The target is the signal recognition particle 19 kDa protein of a Candidatus Bathyarchaeota archaeon.

Target sequence: MDKGLAQVRRRDKIIIWPVYVDSSKTRREGRRIPLRIGVNSPRLSELIEAAERLGLEPEPNPEAAHPRTWWNKTGYILVKGKEAKSKILIGLASKIREIRLSREAPLKKKMDKGR

Starting minibinder sequence: QDEYLERIRELRQQIRRYERRLIRSKRNARRTKRRLREARRREEEGSSAAIEEEIEELEMLVSYLRRRARKLKREIRELREELREVEEELKEAQ

Predicted structure:
């Protein structure tokens, strides 16, 4: 009963919208990281996978719309973490780039036909 | 005894939270599946790269939400089993 079980502390969950890391948006539109670090038009599924790979235990809500863009249901994820929000966002953006790079290999063969 | 009672309360609270998450995941899966069907109908009227990307995204979301629901069901089952074990230990201590 007391074998290594400290008091269980629930971690606060934070809301991550795709726009926070979106390099196609201005800060006024909701981007929260530098443009150079962002990812162009991130999808909710990419955000979910990135969060899973980072061990953030994501809970998605795909039907949600950010209040500033209520007409656009991008969804969000809730993530577990005590790190600064900016560090989490930078990590998510970096991981989405990794995911995208791993998926680009089939497309490179189309570009090899110079004359 | 107080230790057992506190653990029982804690487990019941955890089960309730996970059950609510399960309900949300199932609801989100149903709604996302509806959006997928609607997107597939639009593709039949005229396919485009944008529609194909939308369908792929929705398929990935549905798949994820269903896997999440299965995981939550397993975790609830495990918590309920632990709850029963603690309840039996309390009975034996009395």

All structures and binding effects described here are predicted by computation, and none has been measured.

The first mutant carries p.Glu6Arg and p.Arg68Phe and is predicted to bind about as well as the starting design, which remains the baseline. Binder position 6, in helix 1, makes no steady target contact with either side chain. In helix 2, Phe68 still lies against target Glu59 but gives up the arginine's salt bridge to it and its hydrogen bond to the target Pro58 backbone. Binder Arg21 now pairs with Glu59, which may compensate.

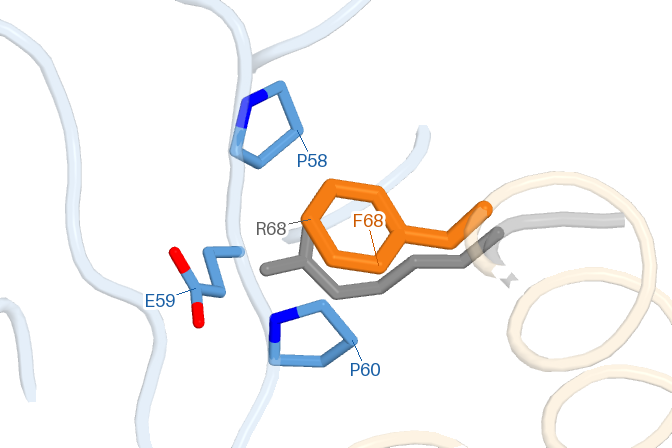
The p.Arg68Phe site beside target Pro58, Glu59 and Pro60, with the old side chain gray, the new one orange and target residues blue. Each close-up shows one of several predicted models, with close polar atoms joined by dashes; the description keeps to bonds found in a majority of the models.

Combining p.Glu6Arg, p.Gln13Glu and p.Asn28Phe leaves predicted binding essentially unchanged. Binder positions 6 and 13 do not engage the target. In helix 1, Asn28 rests on target Pro62, and the larger phenylalanine also reaches Asn61 and Glu63. Binder Arg31 takes over from Arg35 in pairing with Glu63, and Arg21 pairs with target Glu59, without evident net benefit.

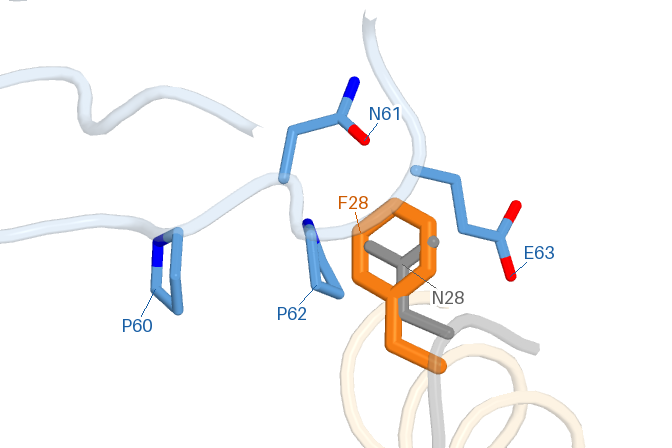
The p.Asn28Phe replacement with target residues Pro60 to Glu63.

With p.Gln13Glu, p.Leu65Phe and p.Arg68Phe, the design is far less likely to bind, by the model. In helix 2, Phe65 lies against target Pro60 and Pro62, which leucine only grazes. Phe68 again lacks the arginine's polar bonds, and binder Tyr64 loses its hydrogen bond to target Glu52, which pairs with binder Arg67. Neighboring aromatic rings at 64, 65 and 68 may be hard to accommodate together.

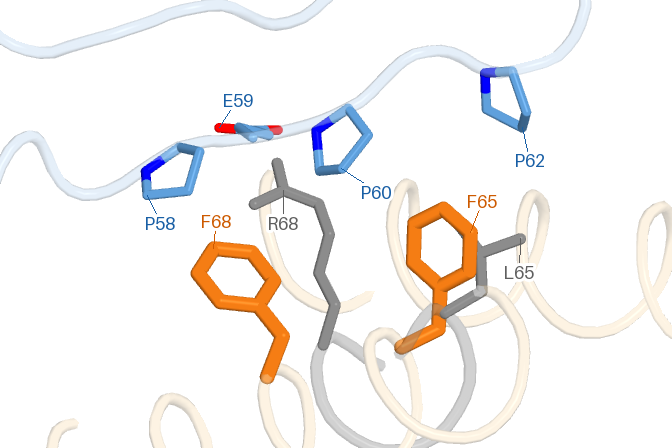
The p.Arg68Phe and p.Leu65Phe replacements near target Pro58, Glu59, Pro60 and Pro62.

A mutant bearing p.Gln13Glu, p.Asn28Phe and p.Arg80Lys is predicted to bind much like the baseline. Binder positions 13 and 80 lack steady target contacts before and after. Phe28 again spreads across the target's Asn61 to Glu63 loop, and the salt bridge to Glu63 again passes from binder Arg35 to Arg31.

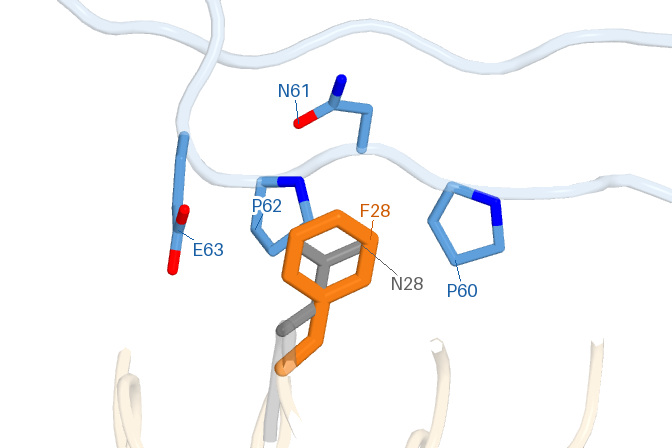
Target Pro60, Asn61, Pro62 and Glu63 around p.Asn28Phe.

Together, p.Gln13Leu, p.Arg35Tyr and p.Tyr64Ile are predicted to make binding much worse. No reliable arrangement of the complex emerges, so only the old contacts can be read. Binder Arg35, in helix 1, hydrogen-bonds to the target Pro62 backbone and pairs with Glu63, a charge pairing that tyrosine cannot supply. Binder Tyr64 meets target Ile48 and Pro60 and hydrogen-bonds to Glu52 and the Pro58 backbone, bonds unavailable to an isoleucine side chain. Either loss could contribute.

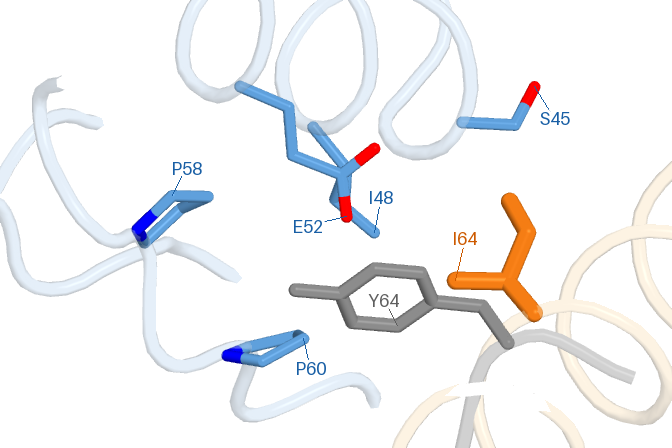
The p.Tyr64Ile replacement near target Ser45, Ile48, Glu52, Pro58 and Pro60.

The pair p.Glu6Arg and p.Asn28Phe leaves the design about as likely to bind as before, by the model. Binder Arg6 finds no partner, and Phe28 repeats its wider contact with the target loop as Arg31 takes over the Glu63 salt bridge. Position 28 appears to tolerate a ring without profiting from it.

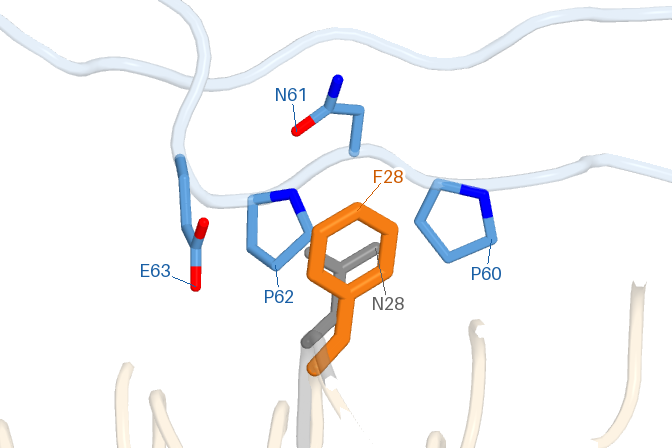
The p.Asn28Phe site alongside the target's Pro60 to Glu63 segment.

The mutant with p.Thr32Tyr and p.Glu53Val is predicted to bind far worse. Binder Thr32 only brushes target Pro62 and Glu63, as binder Glu53 does target Arg43, and the mutant cannot be placed with confidence. Such light contacts do not explain the result, although tyrosine may be too bulky here.

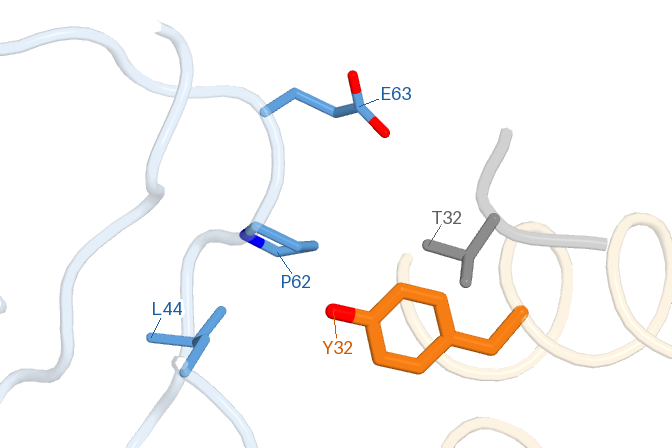
The p.Thr32Tyr replacement near target Leu44, Pro62 and Glu63.

After p.Arg35Gln and p.Glu57Asp, binding is much less likely, by the model. The binding geometry becomes uncertain. In the baseline, binder Glu57 in helix 2 hydrogen-bonds to the backbone of target Leu44 and Ser45 and to the serine side chain. A carboxylate suits the exposed amides at the start of a helix, and the shorter aspartate may fail to reach them. Gln35 also lacks the charge that pairs with target Glu63, so the causes cannot be separated.

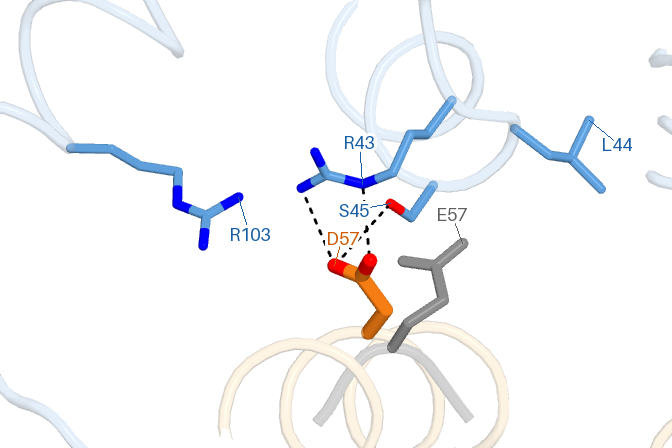
The p.Glu57Asp replacement with target Arg43, Leu44, Ser45 and Arg103.

The combination of p.Arg35Trp, p.Leu61Ile and p.Arg68Asn is predicted to bind worse. Binder Trp35 lies against target Pro62 and Glu63 without the arginine's polar bonds. Ile61 keeps target Leu44 but trades Ser45 for Pro62, and Asn68 has no steady contact. The binder shifts, and its Tyr64 loses the hydrogen bond to target Glu52. New packing apparently fails to make up for these losses.

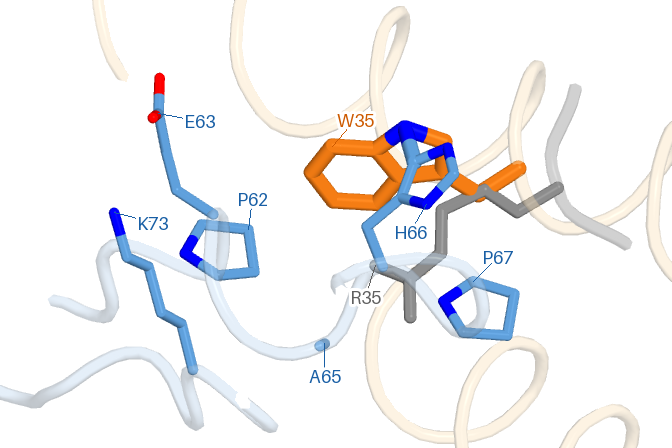
The p.Arg35Trp replacement near target Pro62, Glu63, His66 and Lys73.

Introducing p.Tyr64Ile with p.Arg68Phe gives a mutant that is predicted to bind better, and it becomes the baseline. Binder Ile64 gives up the tyrosine's hydrogen bonds and nestles against target Ser45, Ile48 and Pro60. Phe68 meets target Glu59 and Pro60, while binder Leu65 settles onto Pro60. Binder Arg21 pairs with Glu59, and Thr32 hydrogen-bonds to target Glu63. A smaller side chain at 64 may let helix 2 fit this nonpolar patch more closely. Both replacements appear earlier without a gain, so their value seems to depend on their companions.

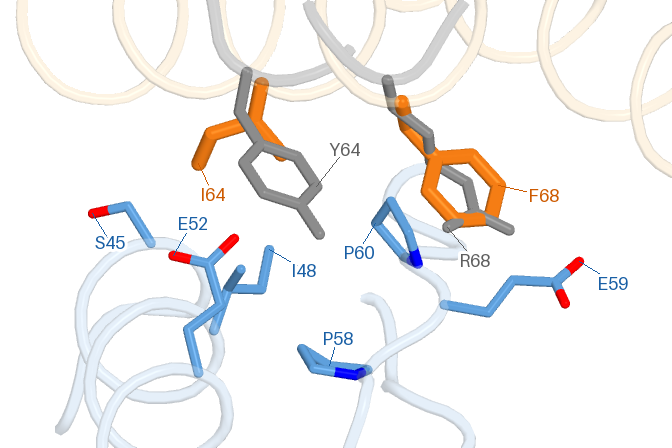
The p.Tyr64Ile and p.Arg68Phe replacements with target Ser45, Ile48, Glu52 and Pro58 to Pro60.

Adding p.Gln13Glu, p.Leu65Phe and p.Leu72Tyr makes the design more likely to bind, by the model, and all three pass into the baseline. Binder Glu13 has no steady contact, and Tyr72 only grazes target Pro58. Phe65 keeps the leucine's contacts with target Pro60 and Pro62 and adds Ile48. Binder Phe68 leaves target Glu59 for Ile48 and Glu52, Asn28 hydrogen-bonds to the Pro60 backbone, and Thr32 loses its bond to Glu63. The Phe65 and Phe68 pair, unfavorable in the earlier mutant with Tyr64, may have room beside isoleucine, though no replacement is tested alone.

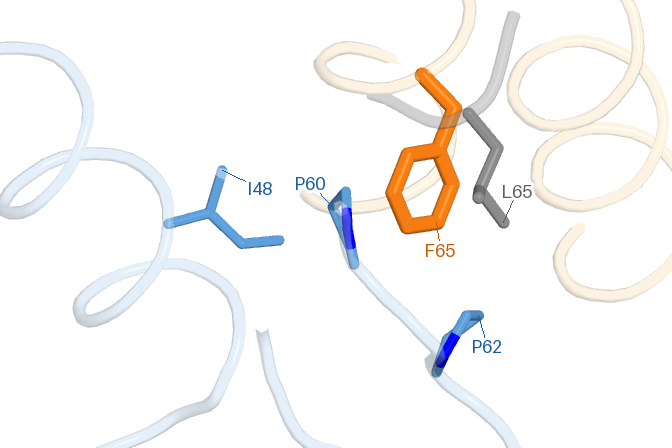
The p.Leu65Phe replacement with target Ile48, Pro60 and Pro62.

A mutant carrying p.Arg21Met, p.Glu57Met and p.Phe68Leu is predicted to bind far worse, and the model cannot settle on a complex. Methionine can reproduce neither binder Arg21's salt bridge, now to the target's Glu57, nor the hydrogen bonds from the binder's own Glu57 to target Leu44 and Ser45. Leucine also offers less surface than Phe68 for covering target Ile48, Glu52 and Pro60.

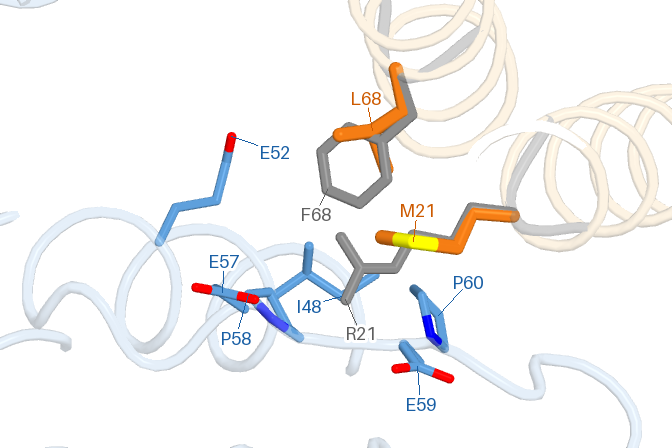
The p.Phe68Leu and p.Arg21Met replacements, overlaid on the baseline's pose, near target Ile48, Glu52 and Glu57 to Pro60.

With p.Glu53Gly, p.Leu61Asn and p.Ile64Met, the model finds binding far less likely. It yields no dependable placement. Binder Leu61 ordinarily rests on target Leu44 and Ser45, where polar asparagine is probably a poor match. Flexible methionine may fit target Ser45 and Ile48 less snugly than Ile64, and glycine may loosen helix 2.

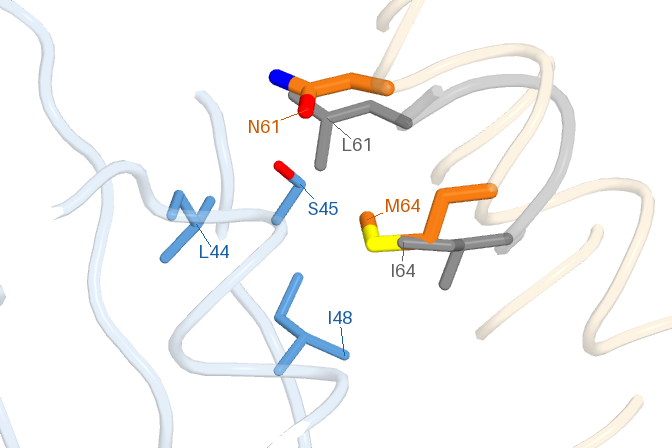
The p.Ile64Met and p.Leu61Asn replacements beside target Leu44, Ser45 and Ile48.

The replacements p.Glu53Arg, p.Glu56Pro and p.Ile64Leu give much worse predicted binding. The contacts change too little to explain it: binder Leu64 keeps target Ser45 and Ile48, Arg53 still skims target Arg43, Pro56 loses only a glancing touch, and Lys71 gains a salt bridge to target Glu52. Proline may distort helix 2 just before binder Glu57, and Arg53 puts like charge near Arg43.

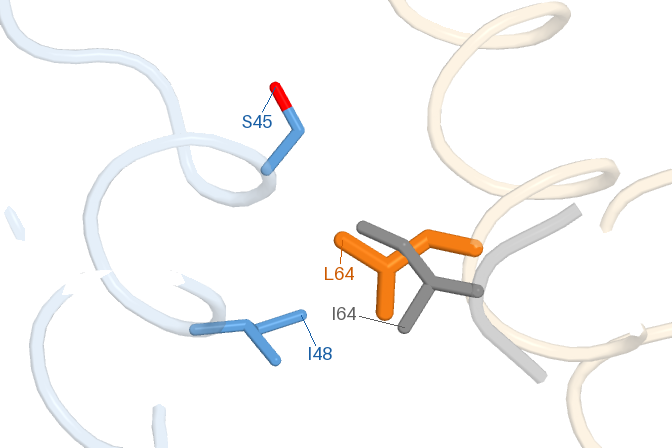
The p.Ile64Leu replacement against target Ser45 and Ile48.

The mutant combining p.Arg21Phe, p.Phe65Tyr and p.Arg67Phe is much less likely to bind, by the model. Its position on the target is unresolved. Phenylalanines cannot keep the salt bridges from binder Arg21 and Arg67 to target Glu57 and Glu52, respectively. Tyr65 also adds a hydroxyl that may sit poorly among target Ile48, Pro60 and Pro62.

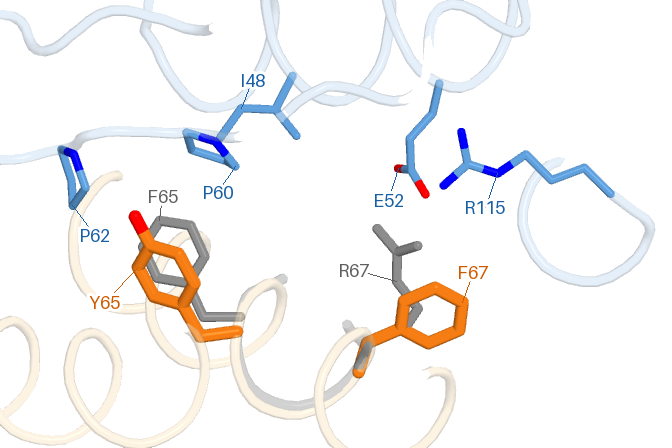
The p.Phe65Tyr and p.Arg67Phe replacements, overlaid on the baseline's pose, near target Ile48, Glu52, Pro60 and Pro62.

Pairing p.Glu57Ala with p.Lys71Arg is predicted to make binding far worse. Binder Arg71 forms a salt bridge with target Glu52, which the lysine only approaches. Ala57, however, touches only target Arg43, losing the hydrogen bonds to Leu44 and Ser45, and binder Met60 parts from Ser45. Losing the glutamate is the likelier cause, consistent with the mutants carrying aspartate or methionine there.

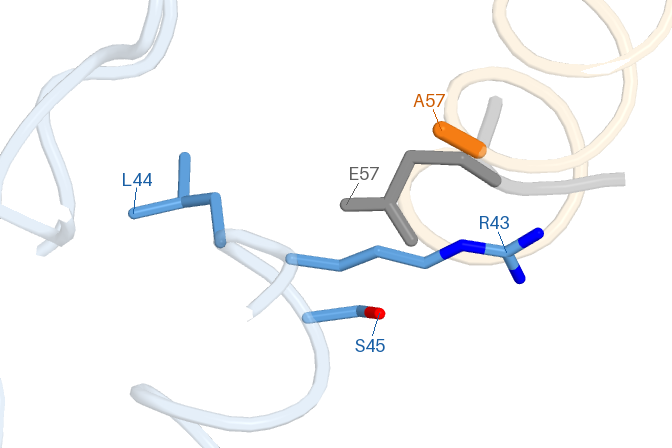
The p.Glu57Ala replacement with target Arg43, Leu44 and Ser45.

The best design overall carries p.Gln13Glu, p.Tyr64Ile, p.Leu65Phe, p.Arg68Phe and p.Leu72Tyr. It is predicted to bind better than the starting design, with a confidently modelled interface.

Final sequence: QDEYLERIRELREQIRRYERRLIRSKRNARRTKRRLREARRREEEGSSAAIEEEIEELEMLVSIFRRFARKYKREIRELREELREVEEELKEAQ

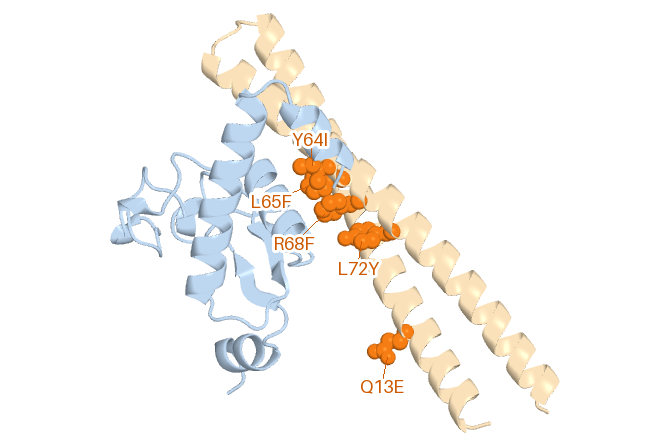
The whole final complex, with the target pale blue, the binder pale orange and side chains that differ from the start as orange spheres.

For this target, the predictions favor a nonpolar core bordered by polar anchors. On binder helix 2, they favor glutamate at 57 to hydrogen-bond with target Leu44 and Ser45, with Met60 and Leu61 packed alongside. Compact isoleucine at 64 and phenylalanines at 65 and 68 together cover target Ile48, Pro60 and Pro62. Around this core, binder Arg21, Arg24 and Arg67 pair with target Glu57, Glu59 and Glu52, respectively, while binder Asn28 and Arg35 hydrogen-bond to the target backbone at Pro60 and Pro62.

The predictions argue against shortening or neutralizing binder Glu57, replacing the arginines at 21, 35 and 67, adding polar groups to the core, keeping Tyr64 beside both phenylalanines, or putting glycine or proline into helix 2. Because every mutant combines replacements, these preferences for individual positions remain inferences.